The target is a SnoaL-like domain-containing protein from Saccharibacillus: MEKHDHIPAAERKKNMTESRFETAEELAQRQLDCYNAHDLEGFLDVYAEDAKLYVLPGGTLIAEGREQMRERYRTRFELDKVQAKLVNRMVLGSRVIDHEHVTRAGSDAVTQAAAIYDTHSGRITAAWFVSE

The starting design is a 94-residue minibinder: NKNLTKSERRERILRQLERLMKKVEKMKGYVDVEVIQEAFELLEENGFDVDELLEAAERLFGVKVEYSEDGNVILTRKDMLKVLRMAQDKYPPQ

This is the structural model for those sequences.
Amino acid sequence: MEKHDHIPAAERKKNMTESRFETAEELAQRQLDCYNAHDLEGFLDVYAEDAKLYVLPGGTLIAEGREQMRERYRTRFELDKVQAKLVNRMVLGSRVIDHEHVTRAGSDAVTQAAAIYDTHSGRITAAWFVSE
Amino acid sequence: NKNLTKSERRERILRQLERLMKKVEKMKGYVDVEVIQEAFELLEENGFDVDELLEAAERLFGVKVEYSEDGNVILTRKDMLKVLRMAQDKYPPQ
Repeated sequence: MEKHDHIPAAERKKNMTESRFETAEELAQRQLDCYNAHDLEGFLDVYAEDAKLYVLPGGTLIAEGREQMRERYRTRFELDKVQAKLVNRMVLGSRVIDHEHVTRAGSDAVTQAAAIYDTHSGRITAAWFVSE
Repeated sequence: NKNLTKSERRERILRQLERLMKKVEKMKGYVDVEVIQEAFELLEENGFDVDELLEAAERLFGVKVEYSEDGNVILTRKDMLKVLRMAQDKYPPQ
């Protein structure tokens, strides 16, 4: 297949002149990778500047905007040393639902949790968290 | 109330912390000692070690924890909000 050596002109033009947003799945994965690396600024970069985080079932808003998120995740990364193991992922267009097992330093406990991410324009704009 | 599920207890403390934060936001300068005591009682009832929380607040966020001659904690409005926020941020696990 030297078809690898010939890319149609229309496809080349699209690739060179059009930037694309990361998909919801790519965003969910990138934020998970940053979370597990405790890369705070990389983690925040996945989220919109005005992203909103909620807890279910009550719907309580627990963080709004990158500054509140920075404070929240600094303690998680520096003190709790959190890890999240992805168990299953559902991709629903611009939305992802991740089933995770969350652990933290100093405990053998494994917490089962799920996160729902809405995305828009290459950023996570909102998340809803549920756990046992 | 010992009949609440884990999730129900979590939602309850989150609402209680939100109410305390709103009360503290209306204060000027230093937080009333009674409000600090109410908050620390809530946190201890829900499994927080308040001394450890205050130490972490000092280390991570530069919170200035002072003590009166009677041993009462003294916190500015700004610093108390950071402490309450840290407690809120323990929920949920993600």

The binder's first helix lies against target Val55, Pro57, Ser131 and Glu132. Its third and fourth helices meet a highly charged helical stretch of the target, from Gln68 to Asp80. Its tail, Pro92 to Gln94, runs past target Arg72 and Arg76 toward the strands bearing Ala113 and Phe129. All structures and binding changes described here come from a computational model's assessment of predicted interfaces, not from measurement.

The first trial, Phe61Leu + Asp89Ser, is predicted to boost binding greatly and becomes the baseline. In the binder's third helix, Leu61 keeps the phenylalanine's contact with target Glu71 but leaves Arg74 and Thr75, while binder Met86 now meets that threonine. In the fourth helix, Ser89 gives up a salt bridge to target Arg72 but still rests against it. This trial alone cannot divide the credit between the swaps.

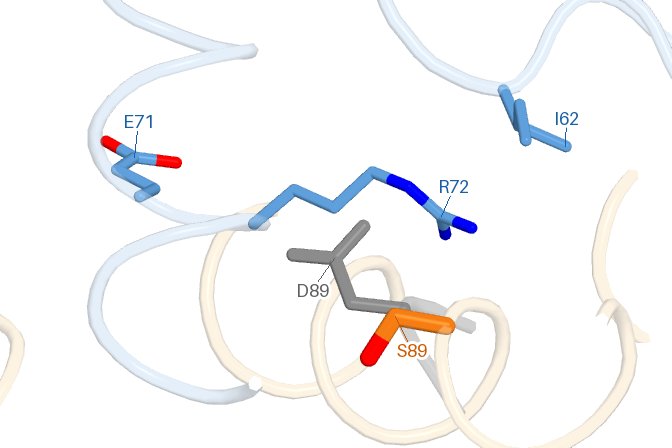
Asp89Ser beside target Ile62, Glu71 and Arg72, with the old side chain gray, the new one orange and target residues blue. These views use one predicted model apiece and draw its polar contacts as dashes; the discussion ignores those that don't recur across predictions.

With Glu18Asp, in the first helix, predicted affinity rises, and the swap is carried forward. Both acidic side chains only graze target Thr60, so the contacts do not explain the gain.

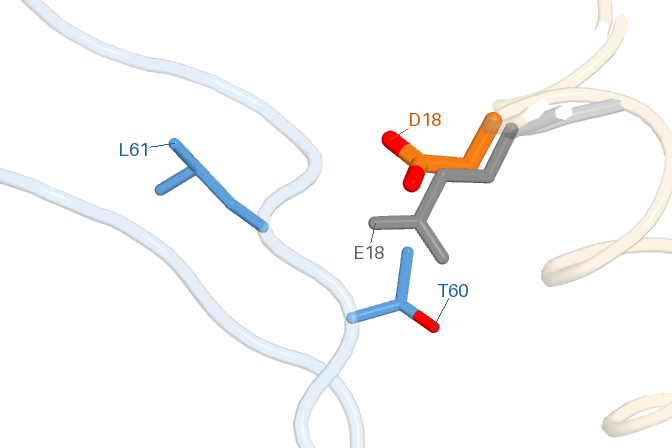
Glu18Asp near target Thr60 and Leu61.

Glu11Trp, in the same helix, makes the modelled interface deteriorate sharply and is dropped. The glutamate lies against target Pro57 and hydrogen-bonds to the backbone of Gly58. Tryptophan loses that bond and reaches target Val55, which binder Leu14 no longer touches, while binder Arg10 loses its bond to the target's Ser131 backbone. The bulky ring may be crowding its neighbours.

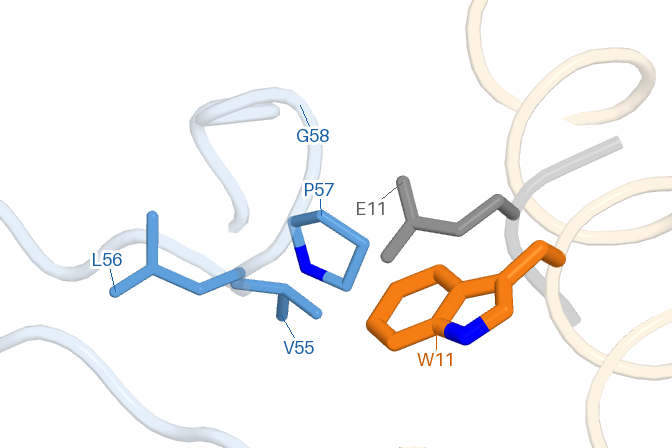
Glu11Trp with target Val55, Leu56, Pro57 and Gly58.

At the binder's C-terminus, Gln94Arg improves the modelled interface and joins the baseline. Glutamine touches target Phe129 and bonds to the backbone of Ala114. Arginine trades that bond for hydrogen bonds to target Gln31 and Tyr117, contact with Tyr35 and a salt bridge to Glu100, while staying against Phe129. Its long stem and charged tip appear to suit a pocket that combines aromatic walls with an acidic partner.

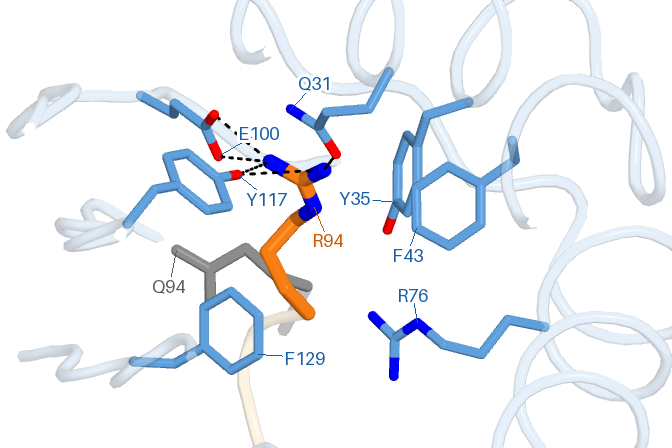
Gln94Arg among target Gln31, Tyr35, Glu100, Tyr117 and Phe129.

The adjacent swap Pro93Ile is predicted to diminish binding, so proline stays. Both residues make a backbone hydrogen bond to target Arg76, but isoleucine loses the ring's contacts with Ala113, Phe129 and Ser131. Binder Arg94 also loses a backbone bond to target Arg72, suggesting that proline's rigidity helps position the tail.

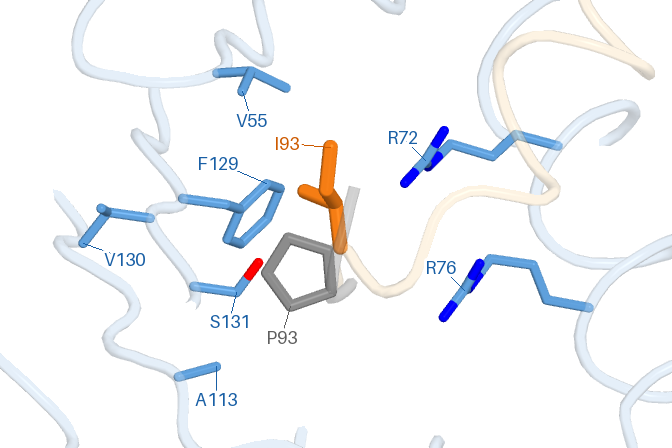
Pro93Ile with target Arg72, Arg76, Ala113, Phe129 and Ser131.

Arg10Leu + Leu61Phe gives a design that is less likely to bind, by the model, and neither swap is kept. Binder Arg10 hydrogen-bonds to target Ser131 and to the backbone of Ser131 and Glu132, which a leucine side chain cannot do. The restored Phe61 regains target Arg74, while binder Met86 parts from target Thr75. The missing hydrogen bonds are a plausible cause, though either swap could contribute.

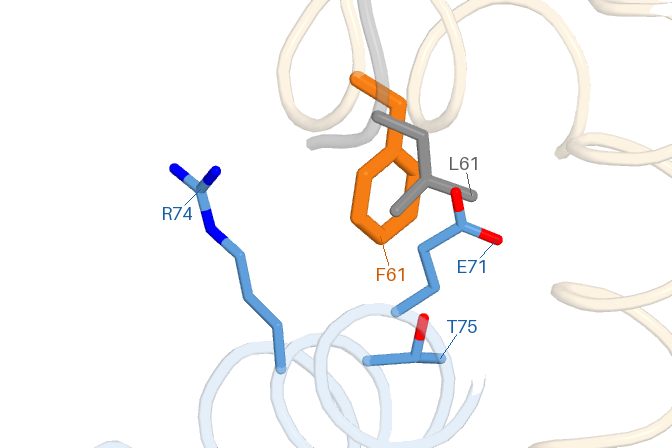
Leu61Phe beside target Glu71, Arg74 and Thr75.

Predicted affinity falls with Leu60His, in the third helix, and the baseline stands. Histidine preserves leucine's contacts with target Glu78 and Leu79 and adds a hydrogen bond to Glu78, but the backbone bond to target Arg74 disappears. The new polar contact apparently does not make up for that loss, or for a less hydrophobic partner to Leu79.

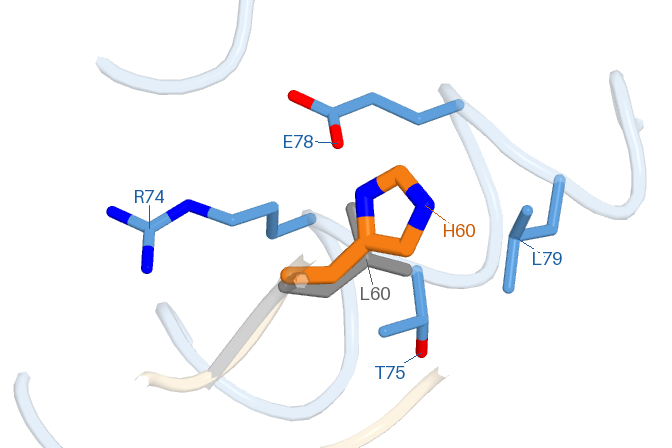
Leu60His with target Arg74, Thr75, Glu78 and Leu79.

Arg94Leu is predicted to diminish binding severely and is discarded. Leucine finds hydrophobic company in target Val102, Ala113, Ala115 and Phe129. It forfeits the salt bridge to Glu100, the hydrogen bonds to Gln31 and Tyr117, and the backbone bonds to Arg72 and Arg76. Nonpolar contact seems a poor substitute for this polar network.

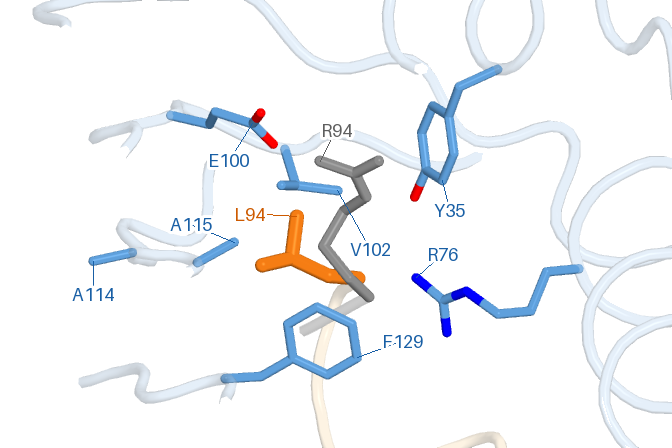
Arg94Leu among target Tyr35, Glu100, Val102, Ala115 and Phe129.

Arg59Lys leaves predicted affinity essentially unchanged, and the baseline keeps arginine. This third-helix residue only brushes target Leu79, and lysine makes no consistent contact, as befits a position at the edge of the interface.

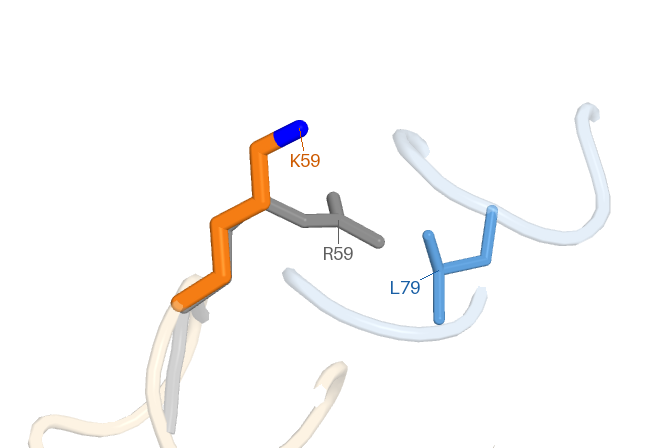
Arg59Lys near target Leu79.

With Glu52Asp + Arg94Glu, the design is far less likely to bind, by the model, and both swaps are rejected. The variant cannot be placed reliably on the target, so its contacts are unknown. Binder Glu52, in the third helix, has no stable partner on the target to begin with. Suspicion therefore falls on the charge reversal at position 94, which would bring an acid toward target Glu100, although the pair does not isolate it.

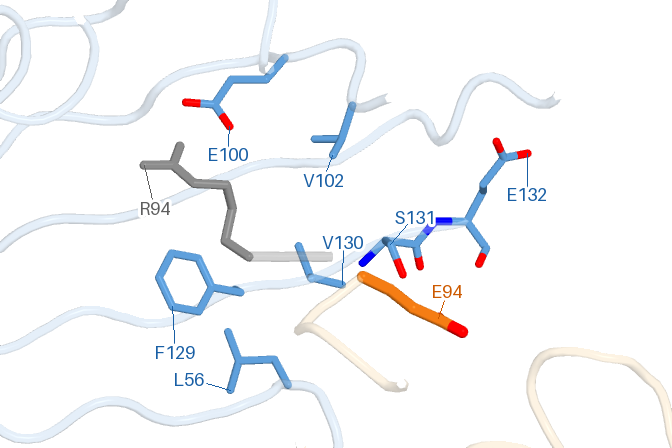
Arg94Glu, laid onto the baseline's pose, with target Glu100, Val102, Phe129 and Ser131.

In the tail, Pro92Val makes little difference to predicted binding and is not adopted. Valine keeps proline's contacts with target Val55, Ile62 and Arg72 and its backbone bond to Arg76. It adds contact with target Phe129 and a backbone bond to Arg104, while binder Arg10 loses its bond to the target's Ser131 backbone. Either compact nonpolar residue seems able to fill this spot.

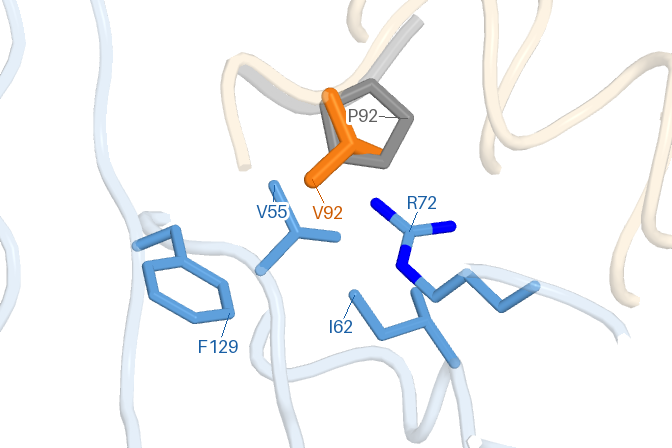
Pro92Val with target Val55, Ile62, Arg72 and Phe129.

The modelled interface deteriorates greatly under Gln88Trp + Ser89Glu, and this fourth-helix pair is set aside. Tryptophan touches target Ile62, as glutamine does, and glutamate adds a hydrogen bond to target Thr75. However, binder Leu61 and Lys82 both stop packing against target Glu71. Added bulk or negative charge may shift the helices, but the swaps cannot be judged separately.

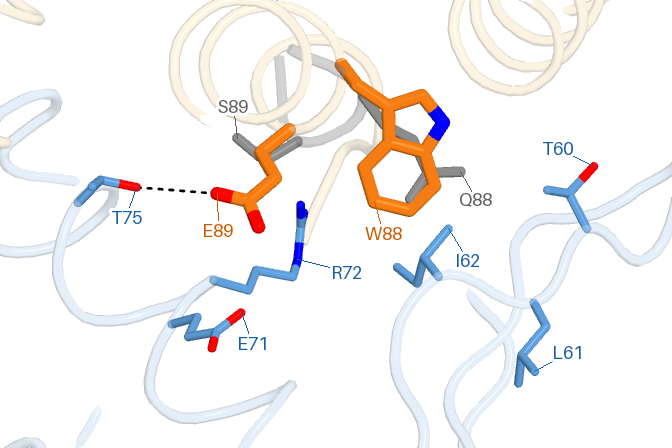
Gln88Trp + Ser89Glu beside target Ile62, Glu71, Arg72 and Thr75.

With Leu60Lys, predicted affinity falls steeply, and leucine remains. Lysine scarcely reaches target Glu78 and Leu79, forms no salt bridge, and loses the backbone bond to Arg74. Binder Leu61 and Lys82 also lose their packing against target Glu71, as does binder Met86 against target Thr75. Together with the histidine trial, this suggests that a hydrophobic side chain at position 60 helps seat the binder on the target helix.

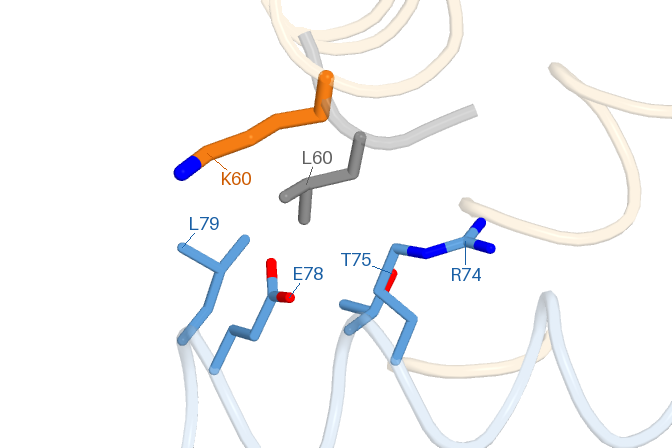
Leu60Lys with target Arg74, Thr75, Glu78 and Leu79.

The reversion Ser89Asp is predicted to diminish binding, so serine is retained. Aspartate gains salt bridges to target Arg72 and Arg76, but it also sits close to target Asp80. Repulsion there, along with the cost of stripping water from a carboxylate, may outweigh the attractions. By isolating one swap from the first trial, this result indicates that serine contributes in its own right.

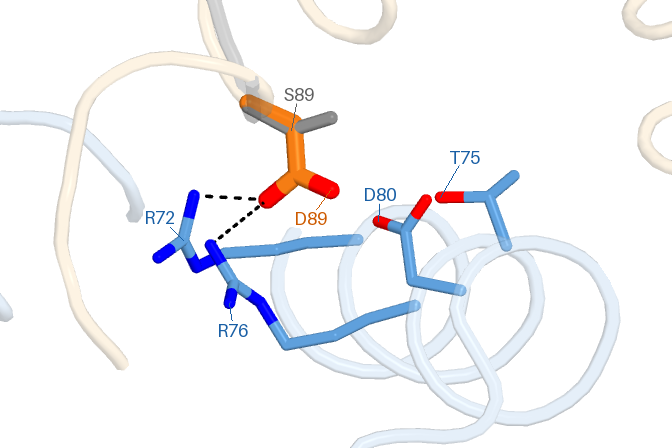
Ser89Asp among target Arg72, Thr75, Arg76 and Asp80.

Predicted affinity holds about level with Ser89Asn, and the baseline is unchanged. Asparagine keeps serine's contacts, adds hydrogen bonds to target Arg72 and leans on Arg76. Since it is about the size of aspartate but neutral, charge looks a likelier reason than size for aspartate's penalty.

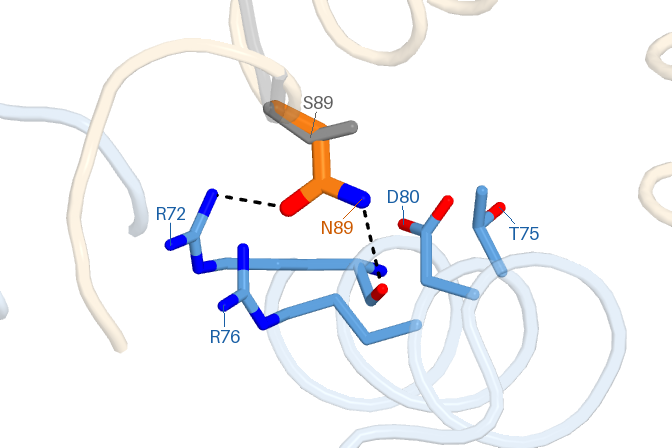
Ser89Asn among target Arg72, Thr75, Arg76 and Asp80.

Leu61Asn + Pro92Glu makes the design much less likely to bind, by the model, and is not kept. Binder Asn61 exchanges packing against target Glu71 for hydrogen bonds to Arg74 and Thr75. Binder Glu92 gains a salt bridge to target Arg72 but brings a charge beside the nonpolar Val55 and Ile62. Meanwhile, binder Arg10 loses its hydrogen bonds to target Ser131 and Glu132. That loss and the poorly placed charge may both matter, though neither swap is tested alone.

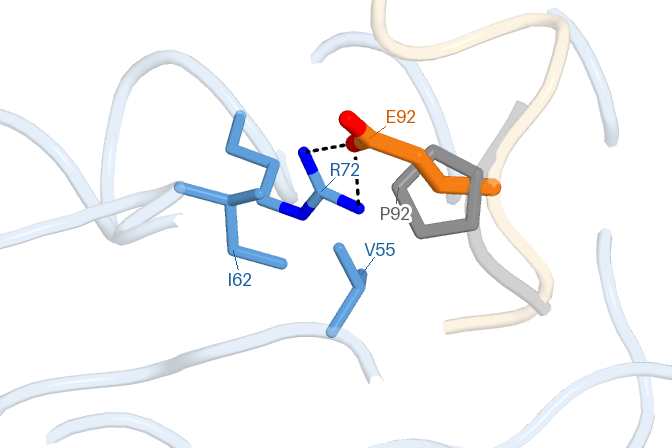
Pro92Glu with target Val55, Ile62 and Arg72.

The best design overall carries Glu18Asp + Phe61Leu + Asp89Ser + Gln94Arg. Its predicted binding is far better than that of the starting design, and its interface is modelled with confidence. Its sequence is: NKNLTKSERRERILRQLDRLMKKVEKMKGYVDVEVIQEAFELLEENGFDVDELLEAAERLLGVKVEYSEDGNVILTRKDMLKVLRMAQSKYPPR

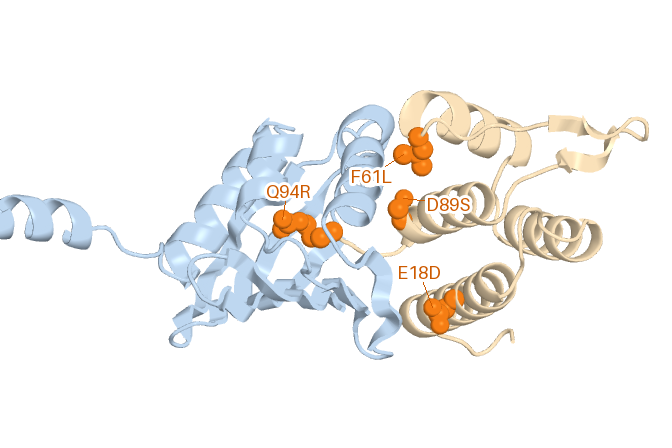
The whole final complex, with the target pale blue, the binder pale orange and the side chains that differ from the start as orange spheres.

Against this target, the predictions favor a binder whose tail delivers Arg94 to target Glu100, Gln31 and Tyr117. Behind it, they favor proline at binder position 93 and a compact nonpolar residue, proline or valine, at 92. Along the target helix, they prefer leucine at binder position 60 and a small, neutral polar residue, serine or asparagine, at 89. On the binder's first helix, Glu11 is preferred to tryptophan, and Asp18 helps for reasons the contacts leave open. Binder Arg10 and Leu61 also look worth keeping, though the evidence comes only from paired swaps.

The changes to avoid, by the model, are a nonpolar or probably an acidic residue at binder position 94, a polar or charged one at 60, a bulky ring at 11, and negative charge at 89 and possibly 92. An added salt bridge or hydrogen bond does not by itself raise predicted affinity here: the side chain that makes it apparently has to suit its other neighbours too.